# Fitting a minibinder to a YbaB/EbfC family protein

How can a small helical protein cover a surface that mixes aromatic rings and aliphatic side chains with charged and polar groups? It must shield the oily parts from water while leaving the polar ones either solvated or paired. That is the problem facing this 78-residue minibinder, whose target is a YbaB/EbfC family nucleoid-associated protein from Amycolatopsis magusensis. Every structure and binding outcome here is computed rather than measured.

Target sequence: MPDEHRIARTYTELGRAMRSIRISEADPSGAVRITVDAQGKLIDVVTTGLLARLPPEHVGEVVLDCVRRAQARIPGEVSALAKRIMGGDDAEHIATTLRGWFPDAPG

Starting binder: MLSLLEVFKKKYDEYFKEGNGDDEDMLELLEYIIEYAEEEGASKKLIKALKAVQELFEDGEISAKEAVILFVVVLELN

Backbone model:
Amino acid sequence: MPDEHRIARTYTELGRAMRSIRISEADPSGAVRITVDAQGKLIDVVTTGLLARLPPEHVGEVVLDCVRRAQARIPGEVSALAKRIMGGDDAEHIATTLRGWFPDAPG
Amino acid sequence: MLSLLEVFKKKYDEYFKEGNGDDEDMLELLEYIIEYAEEEGASKKLIKALKAVQELFEDGEISAKEAVILFVVVLELN
């Protein structure tokens, strides 16, 4: 029985699926929307005309807040994906652990 | 008294604190954890899962950060 190969394929599938994770967050006013990937990398920023209503010195803080909120969701998204691919009831425990690994950026 | 996951976190912080470290450092870290797990008598299932993740990284199919995440997942599930 190739249980060893099934295990490797399962983690391969999870790894490949993680590359498809996209998490978007927007500021409350609708001026900015950002998207991060599973590594926490900023991959998209969309602005609207409402950006002009923000004090210029707040624009950076607004973007960083969106990024932090999006990054904080990464552990939950990875854990949900792991549960979907592997099964089990461990999603919340995995998410908690991942949050501890990346306290500044992703969690 | 440290769990495998705690050992992994401690070593990861040593290698990659402040954003330093490269793929060679990641390979060294992954190998260290696998050897440590073998020495501590970890199950064959756990060792095989860790080695599968290591092979994915060595083959270029996953990034360093993905390898860390997958090691965490493996250690939590087993």

Each variant is made from, and compared with, the parent sequence, meaning the best design so far. Substitutions are always in the binder.

## 1. Val53Ser and Val72Ile

Q: Do Val53Ser and Val72Ile weaken or strengthen the binder's predicted grip?

A: They strengthen it. On helix 4, Ile72 keeps valine's contacts with target Thr97, Leu98 and Trp101 and also reaches Phe102. Position 53, on helix 3, only grazes target Tyr11 before and after. Isoleucine's extra carbon may fill the hydrophobic patch better, but either substitution could be responsible. Both are carried forward.

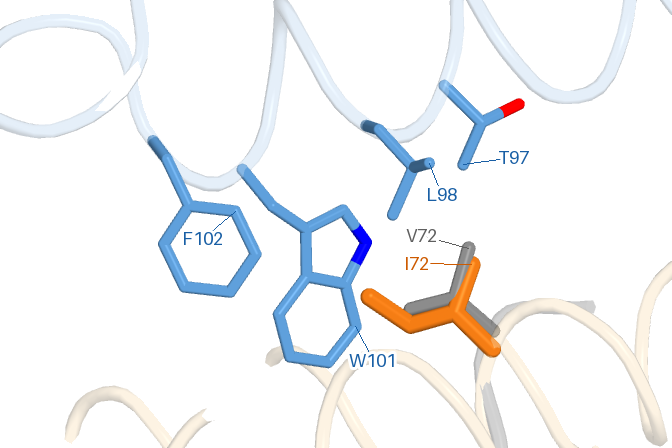
Val72Ile beside target Thr97, Leu98, Trp101 and Phe102, with the old side chain gray, the new one orange and target residues blue. Each close-up shows one of several predicted models, with close polar atoms joined by dashes; only those that persist from model to model count as bonds in the text.

## 2. Lys65Arg and Ile69Pro

Q: Might the Lys65Arg, Ile69Pro variant be expected to bind more poorly?

A: Yes, far poorer binding is expected. In the parent's helix 4, Lys65 touches target Gln39 and Phe102, while Ile69 nestles among Met18, Val78, Leu98 and Phe102. The variant cannot be placed reliably, so its contacts are unknown. Proline lacks a backbone amide hydrogen and plausibly disrupts the helix, though arginine may contribute. Both are dropped.

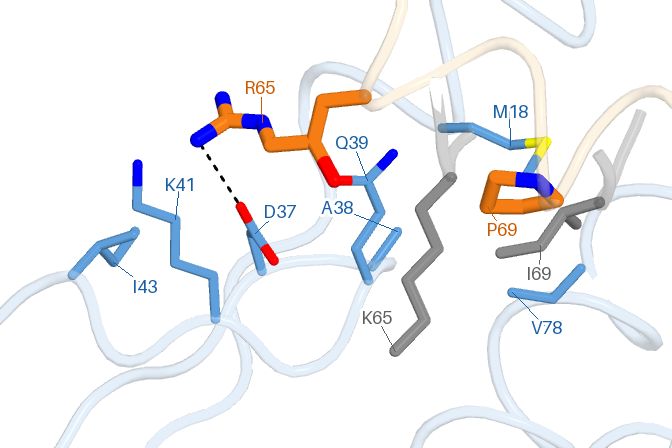
Ile69Pro and Lys65Arg, with target residues including Met18, Gln39 and Val78.

## 3. Val74Ala

Q: Does the Val74Ala variant lose predicted affinity?

A: No, it gains a great deal. Alanine, like valine, rests against target Tyr11 from helix 4. Binder Val73 now meets that ring too, and Glu66 reaches target Met18, although Leu56 and Ile72 lose target Gly15 and Phe102, respectively. The smaller side chain probably lets the helix settle more comfortably against the tyrosine. Ala74 joins the parent sequence.

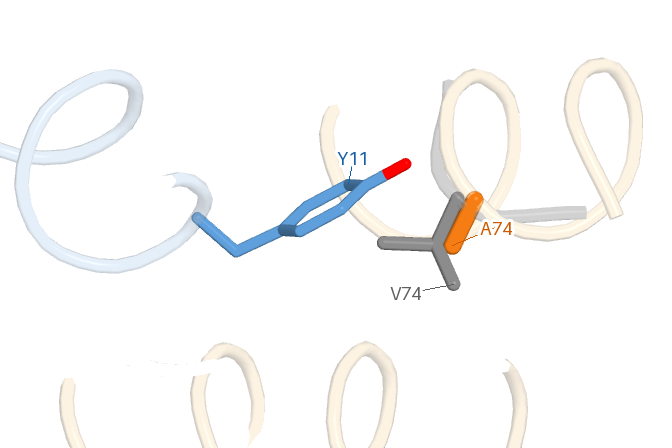
Val74Ala beside target Tyr11.

## 4. Lys45Leu and Ala49Leu

Q: Do Lys45Leu and Ala49Leu leave the target bound more firmly in the model?

A: No, far less firmly. On helix 3, Leu45 adds target Glu4 to lysine's Ile7 contact, and Leu49 adds target Ala8 to alanine's Tyr11 contact. Hydrogen bonds to Tyr11 appear elsewhere, but binder Lys44 and Lys48 leave target Glu4, and binder Ala52 leaves Ala8. The helix may be seated less well, though neither leucine can be singled out. The parent sequence stands.

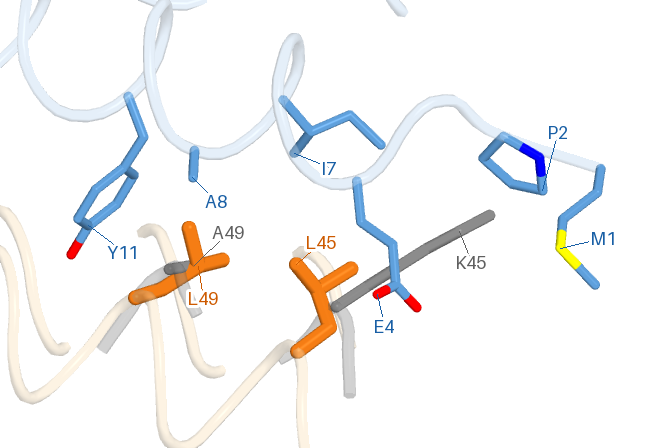
Ala49Leu and Lys45Leu, with target residues including Glu4, Ile7, Ala8 and Tyr11.

## 5. Lys48Ala

Q: Does Lys48Ala weaken or strengthen the modelled grip?

A: It strengthens it. This helix 3 position touches target Glu4 either way, and the starting design's salt bridge there is already absent from the parent. Binder Lys45 now reaches target Asp3, while Leu56 and Ile72 recover target Gly15 and Phe102. Alanine favors helices and may allow a snugger fit than flexible lysine. Ala48 is kept.

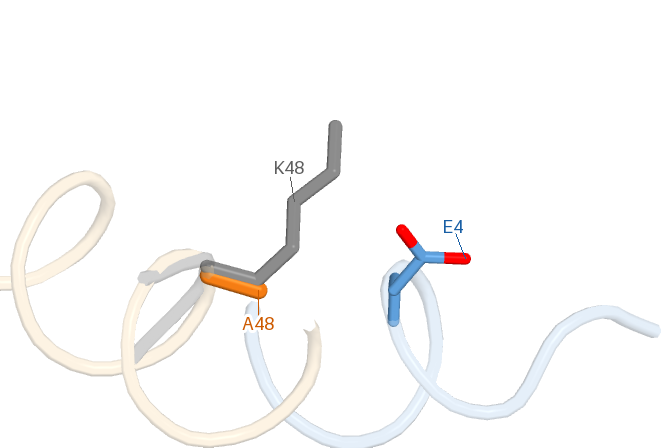
Lys48Ala beside target Glu4.

## 6. Glu76Phe

Q: Might the Glu76Phe variant be expected to bind more poorly?

A: Yes, much poorer binding is expected. Glu76, on helix 4, hydrogen-bonds to target His93 and Thr97. Phenylalanine touches both, plus Asp90 and Ile94, but cannot make those bonds. Wider contact apparently fails to repay the loss of polar partners, so glutamate stays.

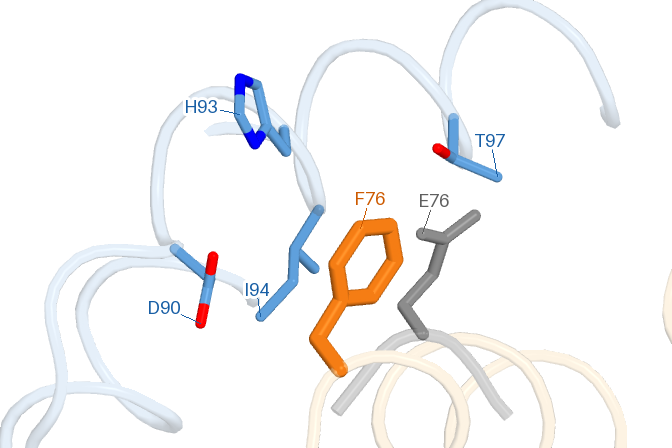
Glu76Phe among target Asp90, His93, Ile94 and Thr97.

## 7. Phe57Leu

Q: Does the Phe57Leu variant lose computed affinity?

A: Yes, it loses a great deal. Neither side chain at this helix 3 position touches the target consistently, and small contact shifts along helix 4 do not explain the result. The ring may support the binder's own fold. Phe57 is retained.

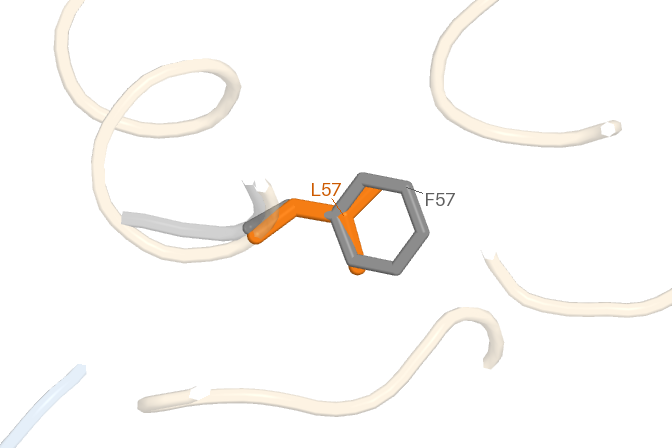
Phe57Leu, with no target residue near enough to be drawn.

## 8. Lys9Phe and Ala74Met

Q: Are Lys9Phe and Ala74Met predicted to leave the target more firmly bound?

A: No, far less firmly. In the parent, Lys9 on helix 1 lies against target Trp101, and Ala74 against target Tyr11. No trustworthy arrangement emerges for the variant. Crowding by methionine would fit alanine's advantage over valine, but Lys9Phe could also be responsible. Neither is kept.

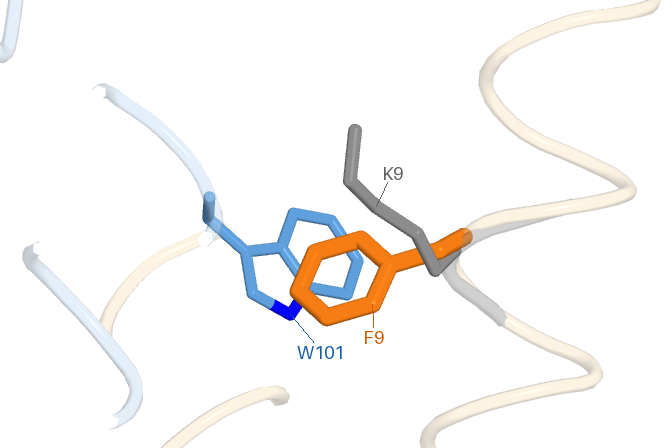
Lys9Phe beside target Trp101, with the variant laid onto the parent's pose.

## 9. Asn78His

Q: Does Asn78His weaken or strengthen the predicted grip?

A: Neither; it is essentially unchanged. At the binder's C-terminus, histidine preserves asparagine's hydrogen bond to target Tyr11 and adds packing against it. Extra contact at a chain end may be worth little. The parent sequence keeps Asn78.

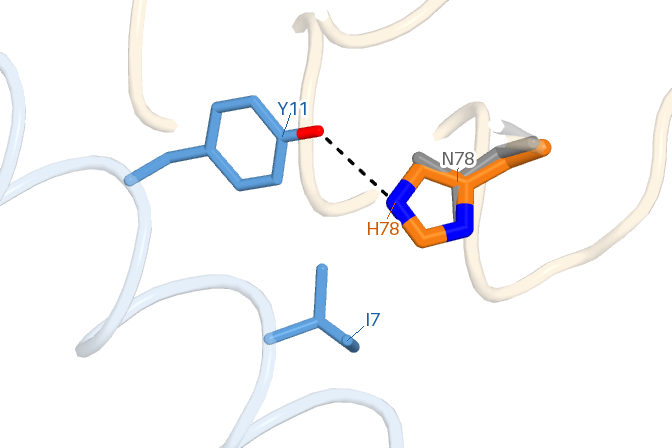
Asn78His near target Ile7 and Tyr11.

## 10. Ala49Gln

Q: Might the Ala49Gln variant be expected to bind more poorly?

A: Yes, poorer binding is expected. Glutamine keeps alanine's contact with target Tyr11 and adds Ile7, while the binder backbone at Leu70 and Ala74 gains hydrogen bonds to Tyr11. However, binder Lys45, Ala48 and Ile62 lose target Asp3, Glu4 and Gly15, respectively. This mixed exchange offers no clear explanation. Ala49 stays.

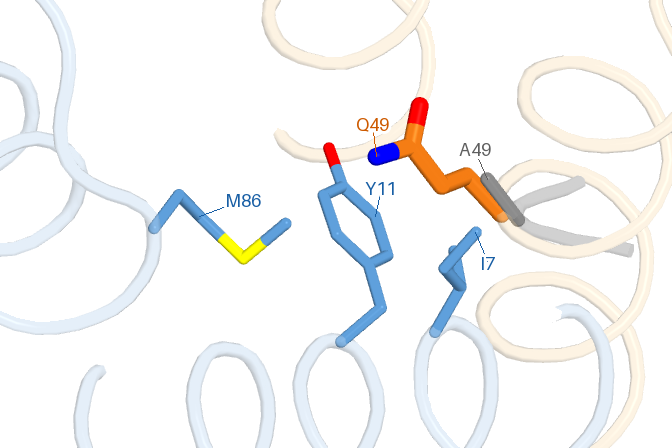
Ala49Gln with target Ile7, Tyr11 and Met86.

## 11. Ile72Met

Q: Does the Ile72Met variant lose predicted affinity?

A: Yes, it does. Methionine still meets target Thr97, Leu98 and Trp101 but misses Phe102, and binder Leu5 slips off Trp101. Compact, branched isoleucine may suit this patch better than a flexible, unbranched chain. Ile72 remains.

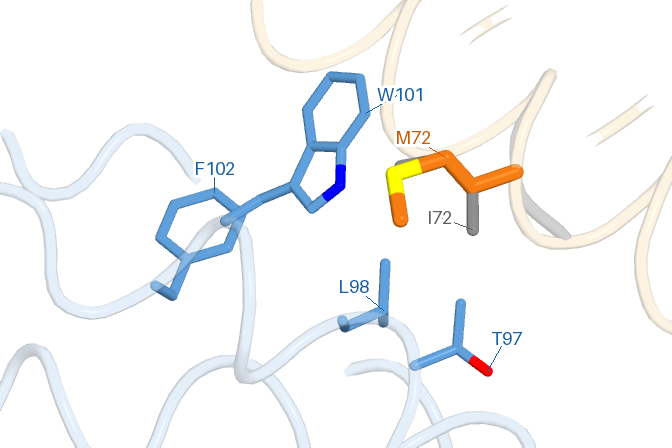
Ile72Met beside target Thr97, Leu98, Trp101 and Phe102.

## 12. Glu18Asp and Asn78His

Q: In the model, do Glu18Asp and Asn78His leave the target bound more firmly?

A: No, about as firmly. Binder position 18 lies in a loop, where neither acid makes lasting contact with the target. His78 again keeps the hydrogen bond to target Tyr11 and adds packing. The interface changes little, and neither substitution is adopted.

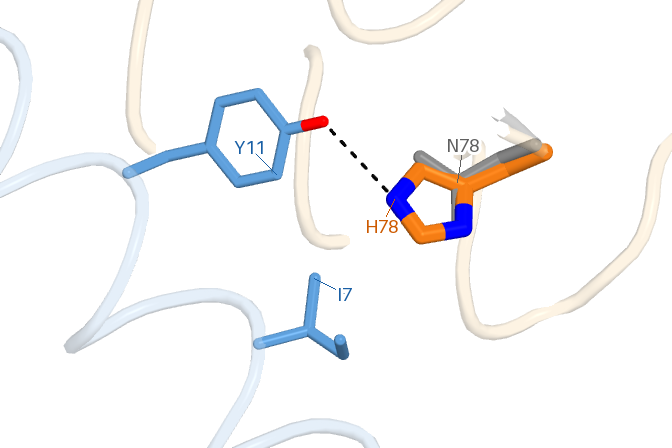
Asn78His in this variant, with target Ile7 and Tyr11.

## 13. Lys65Thr and Asn78His

Q: Do Lys65Thr and Asn78His weaken or strengthen the computed grip?

A: Neither; it stays much the same. The shorter Thr65 keeps lysine's contact with target Gln39 but loses Phe102, as does binder Ile72. His78 behaves as before. These particular Phe102 contacts therefore seem dispensable here. The parent sequence is unchanged.

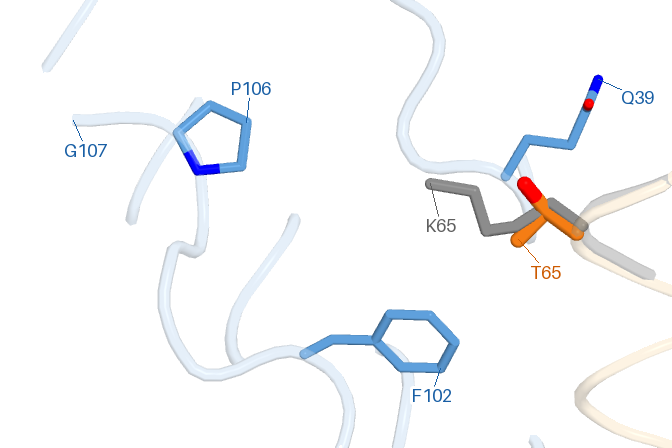
Lys65Thr with target Gln39, Phe102, Pro106 and Gly107.

## 14. Ala49Gly

Q: Might the Ala49Gly variant be expected to bind more poorly?

A: Yes, weaker binding is predicted. Alanine's methyl group sits against target Tyr11, whereas glycine only brushes Tyr11 and Ile7. Binder Asn78 also loses its hydrogen bond to Tyr11, and Leu56 leaves target Gly15. Lost packing and a floppier helix are both plausible causes. Glycine is discarded.

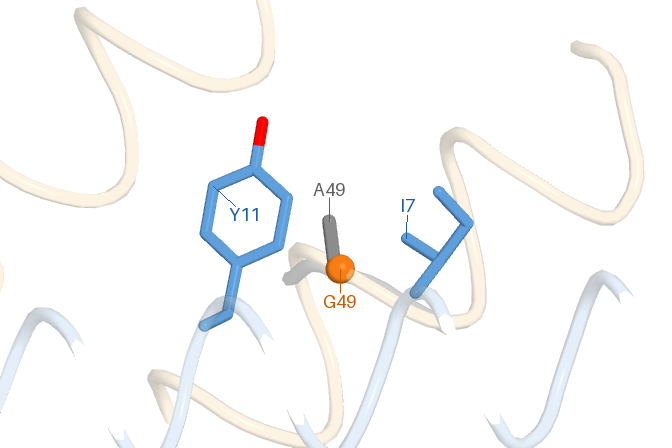
Ala49Gly near target Ile7 and Tyr11.

## 15. Leu56Met and Val68Ala

Q: Are Leu56Met and Val68Ala expected to leave the target more firmly bound?

A: No, roughly as firmly. On helix 3, Met56 adds target Arg16 to leucine's contacts with Thr12 and Gly15. On helix 4, Ala68 gives up valine's contact with target Trp101. Binder Tyr12 gains target Phe102, while Asn78 loses its hydrogen bond. Gains and losses may cancel, and neither substitution is carried forward.

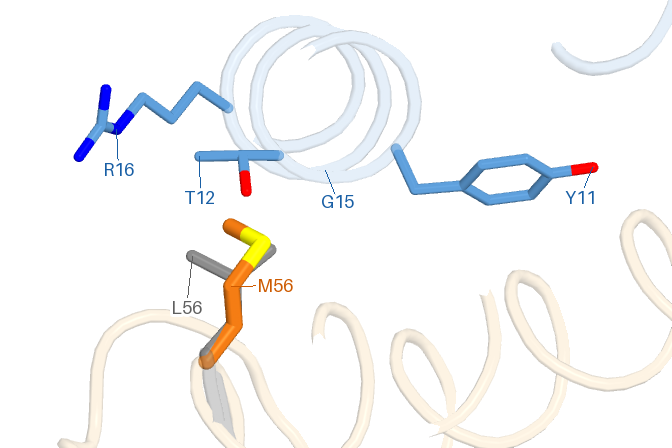
Leu56Met with target Tyr11, Thr12, Gly15 and Arg16.

## 16. Leu5Phe and Lys45Arg

Q: Does the Leu5Phe, Lys45Arg variant lose modelled affinity?

A: No, it is preserved. On helix 1, Phe5 adds target Thr97 to leucine's Trp101 contact. Arg45 keeps lysine's contacts with target Asp3 and Ile7 and forms a salt bridge to Asp3. Possibly offsetting this, binder Glu76 loses its hydrogen bond to Thr97, and Ile72 leaves target Phe102. The parent sequence stands.

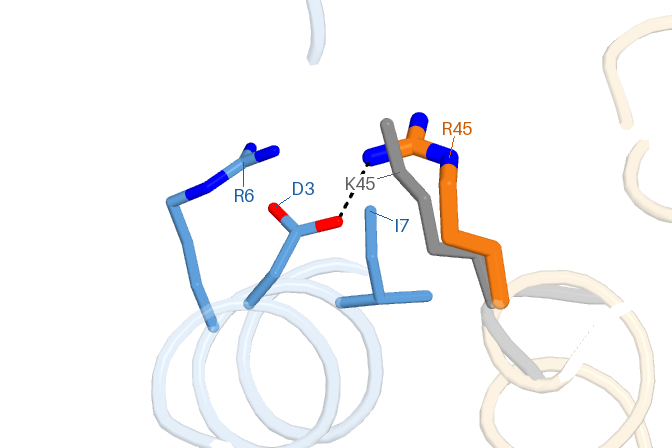
Lys45Arg with target Asp3, Arg6 and Ile7.

## 17. Ala49Arg

Q: Is Ala49Arg predicted to leave the target bound more firmly?

A: No, about as firmly. Arginine keeps alanine's contact with target Tyr11 and extends to Ile7 and Met86. The changes elsewhere match those with glutamine, so they cannot explain why the two fare differently. Arginine's longer reach to Met86 may compensate for the lost contacts. Ala49 is retained.

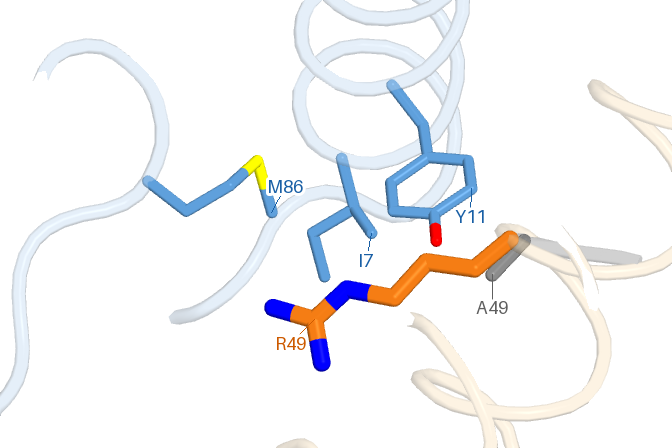
Ala49Arg with target Ile7, Tyr11 and Met86.

## What this target wants

The best design is variant 5, which combines Lys48Ala, Val53Ser, Val72Ile and Val74Ala and is predicted to bind far better than the starting binder.

Final sequence: MLSLLEVFKKKYDEYFKEGNGDDEDMLELLEYIIEYAEEEGASKKLIAALKASQELFEDGEISAKEAVILFIVALELN

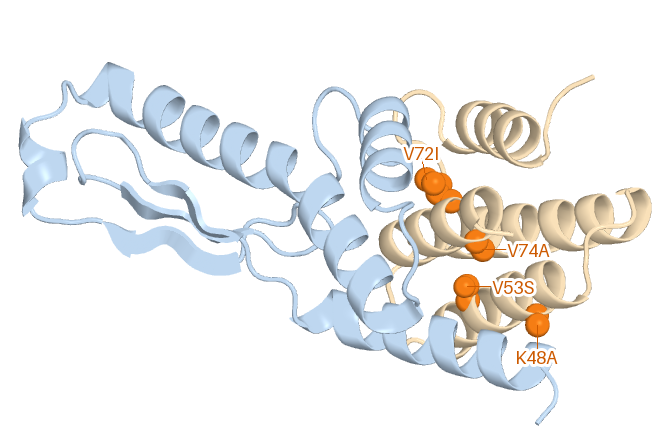
The whole final complex, with the target pale blue, the binder pale orange and side chains that differ from the start as orange spheres.

The predictions favor an interface built around binder helix 4. Its hydrophobic Ile69, Leu70, Ile72, Val73 and Leu77 cover a target surface that includes Leu14, Met18, Met86, Ile94, Leu98, Trp101 and Phe102, while helix 1 also shelters Trp101. Position 72 does better with isoleucine than methionine, position 74 with a small alanine against target Tyr11, and position 76 with a glutamate that hydrogen-bonds to target His93 and Thr97. In the preceding loop, Glu61 and Ser63 offer polar partners to target Arg16 and Gln39, though their importance is untested.

On helix 3, the predictions favor alanine at 48 and phenylalanine at 57, even though that ring makes no steady contact with the target. Position 49 follows no simple size rule: alanine and arginine serve about equally, while glycine and glutamine fare worse.

The predictions argue against trading Glu76 for phenylalanine and, on evidence from paired substitutions only, against proline within helix 4, a long side chain at 74, and leucines at 45 and 49. They favor side chains that fit closely and keep their polar partners over those that merely touch more of the target.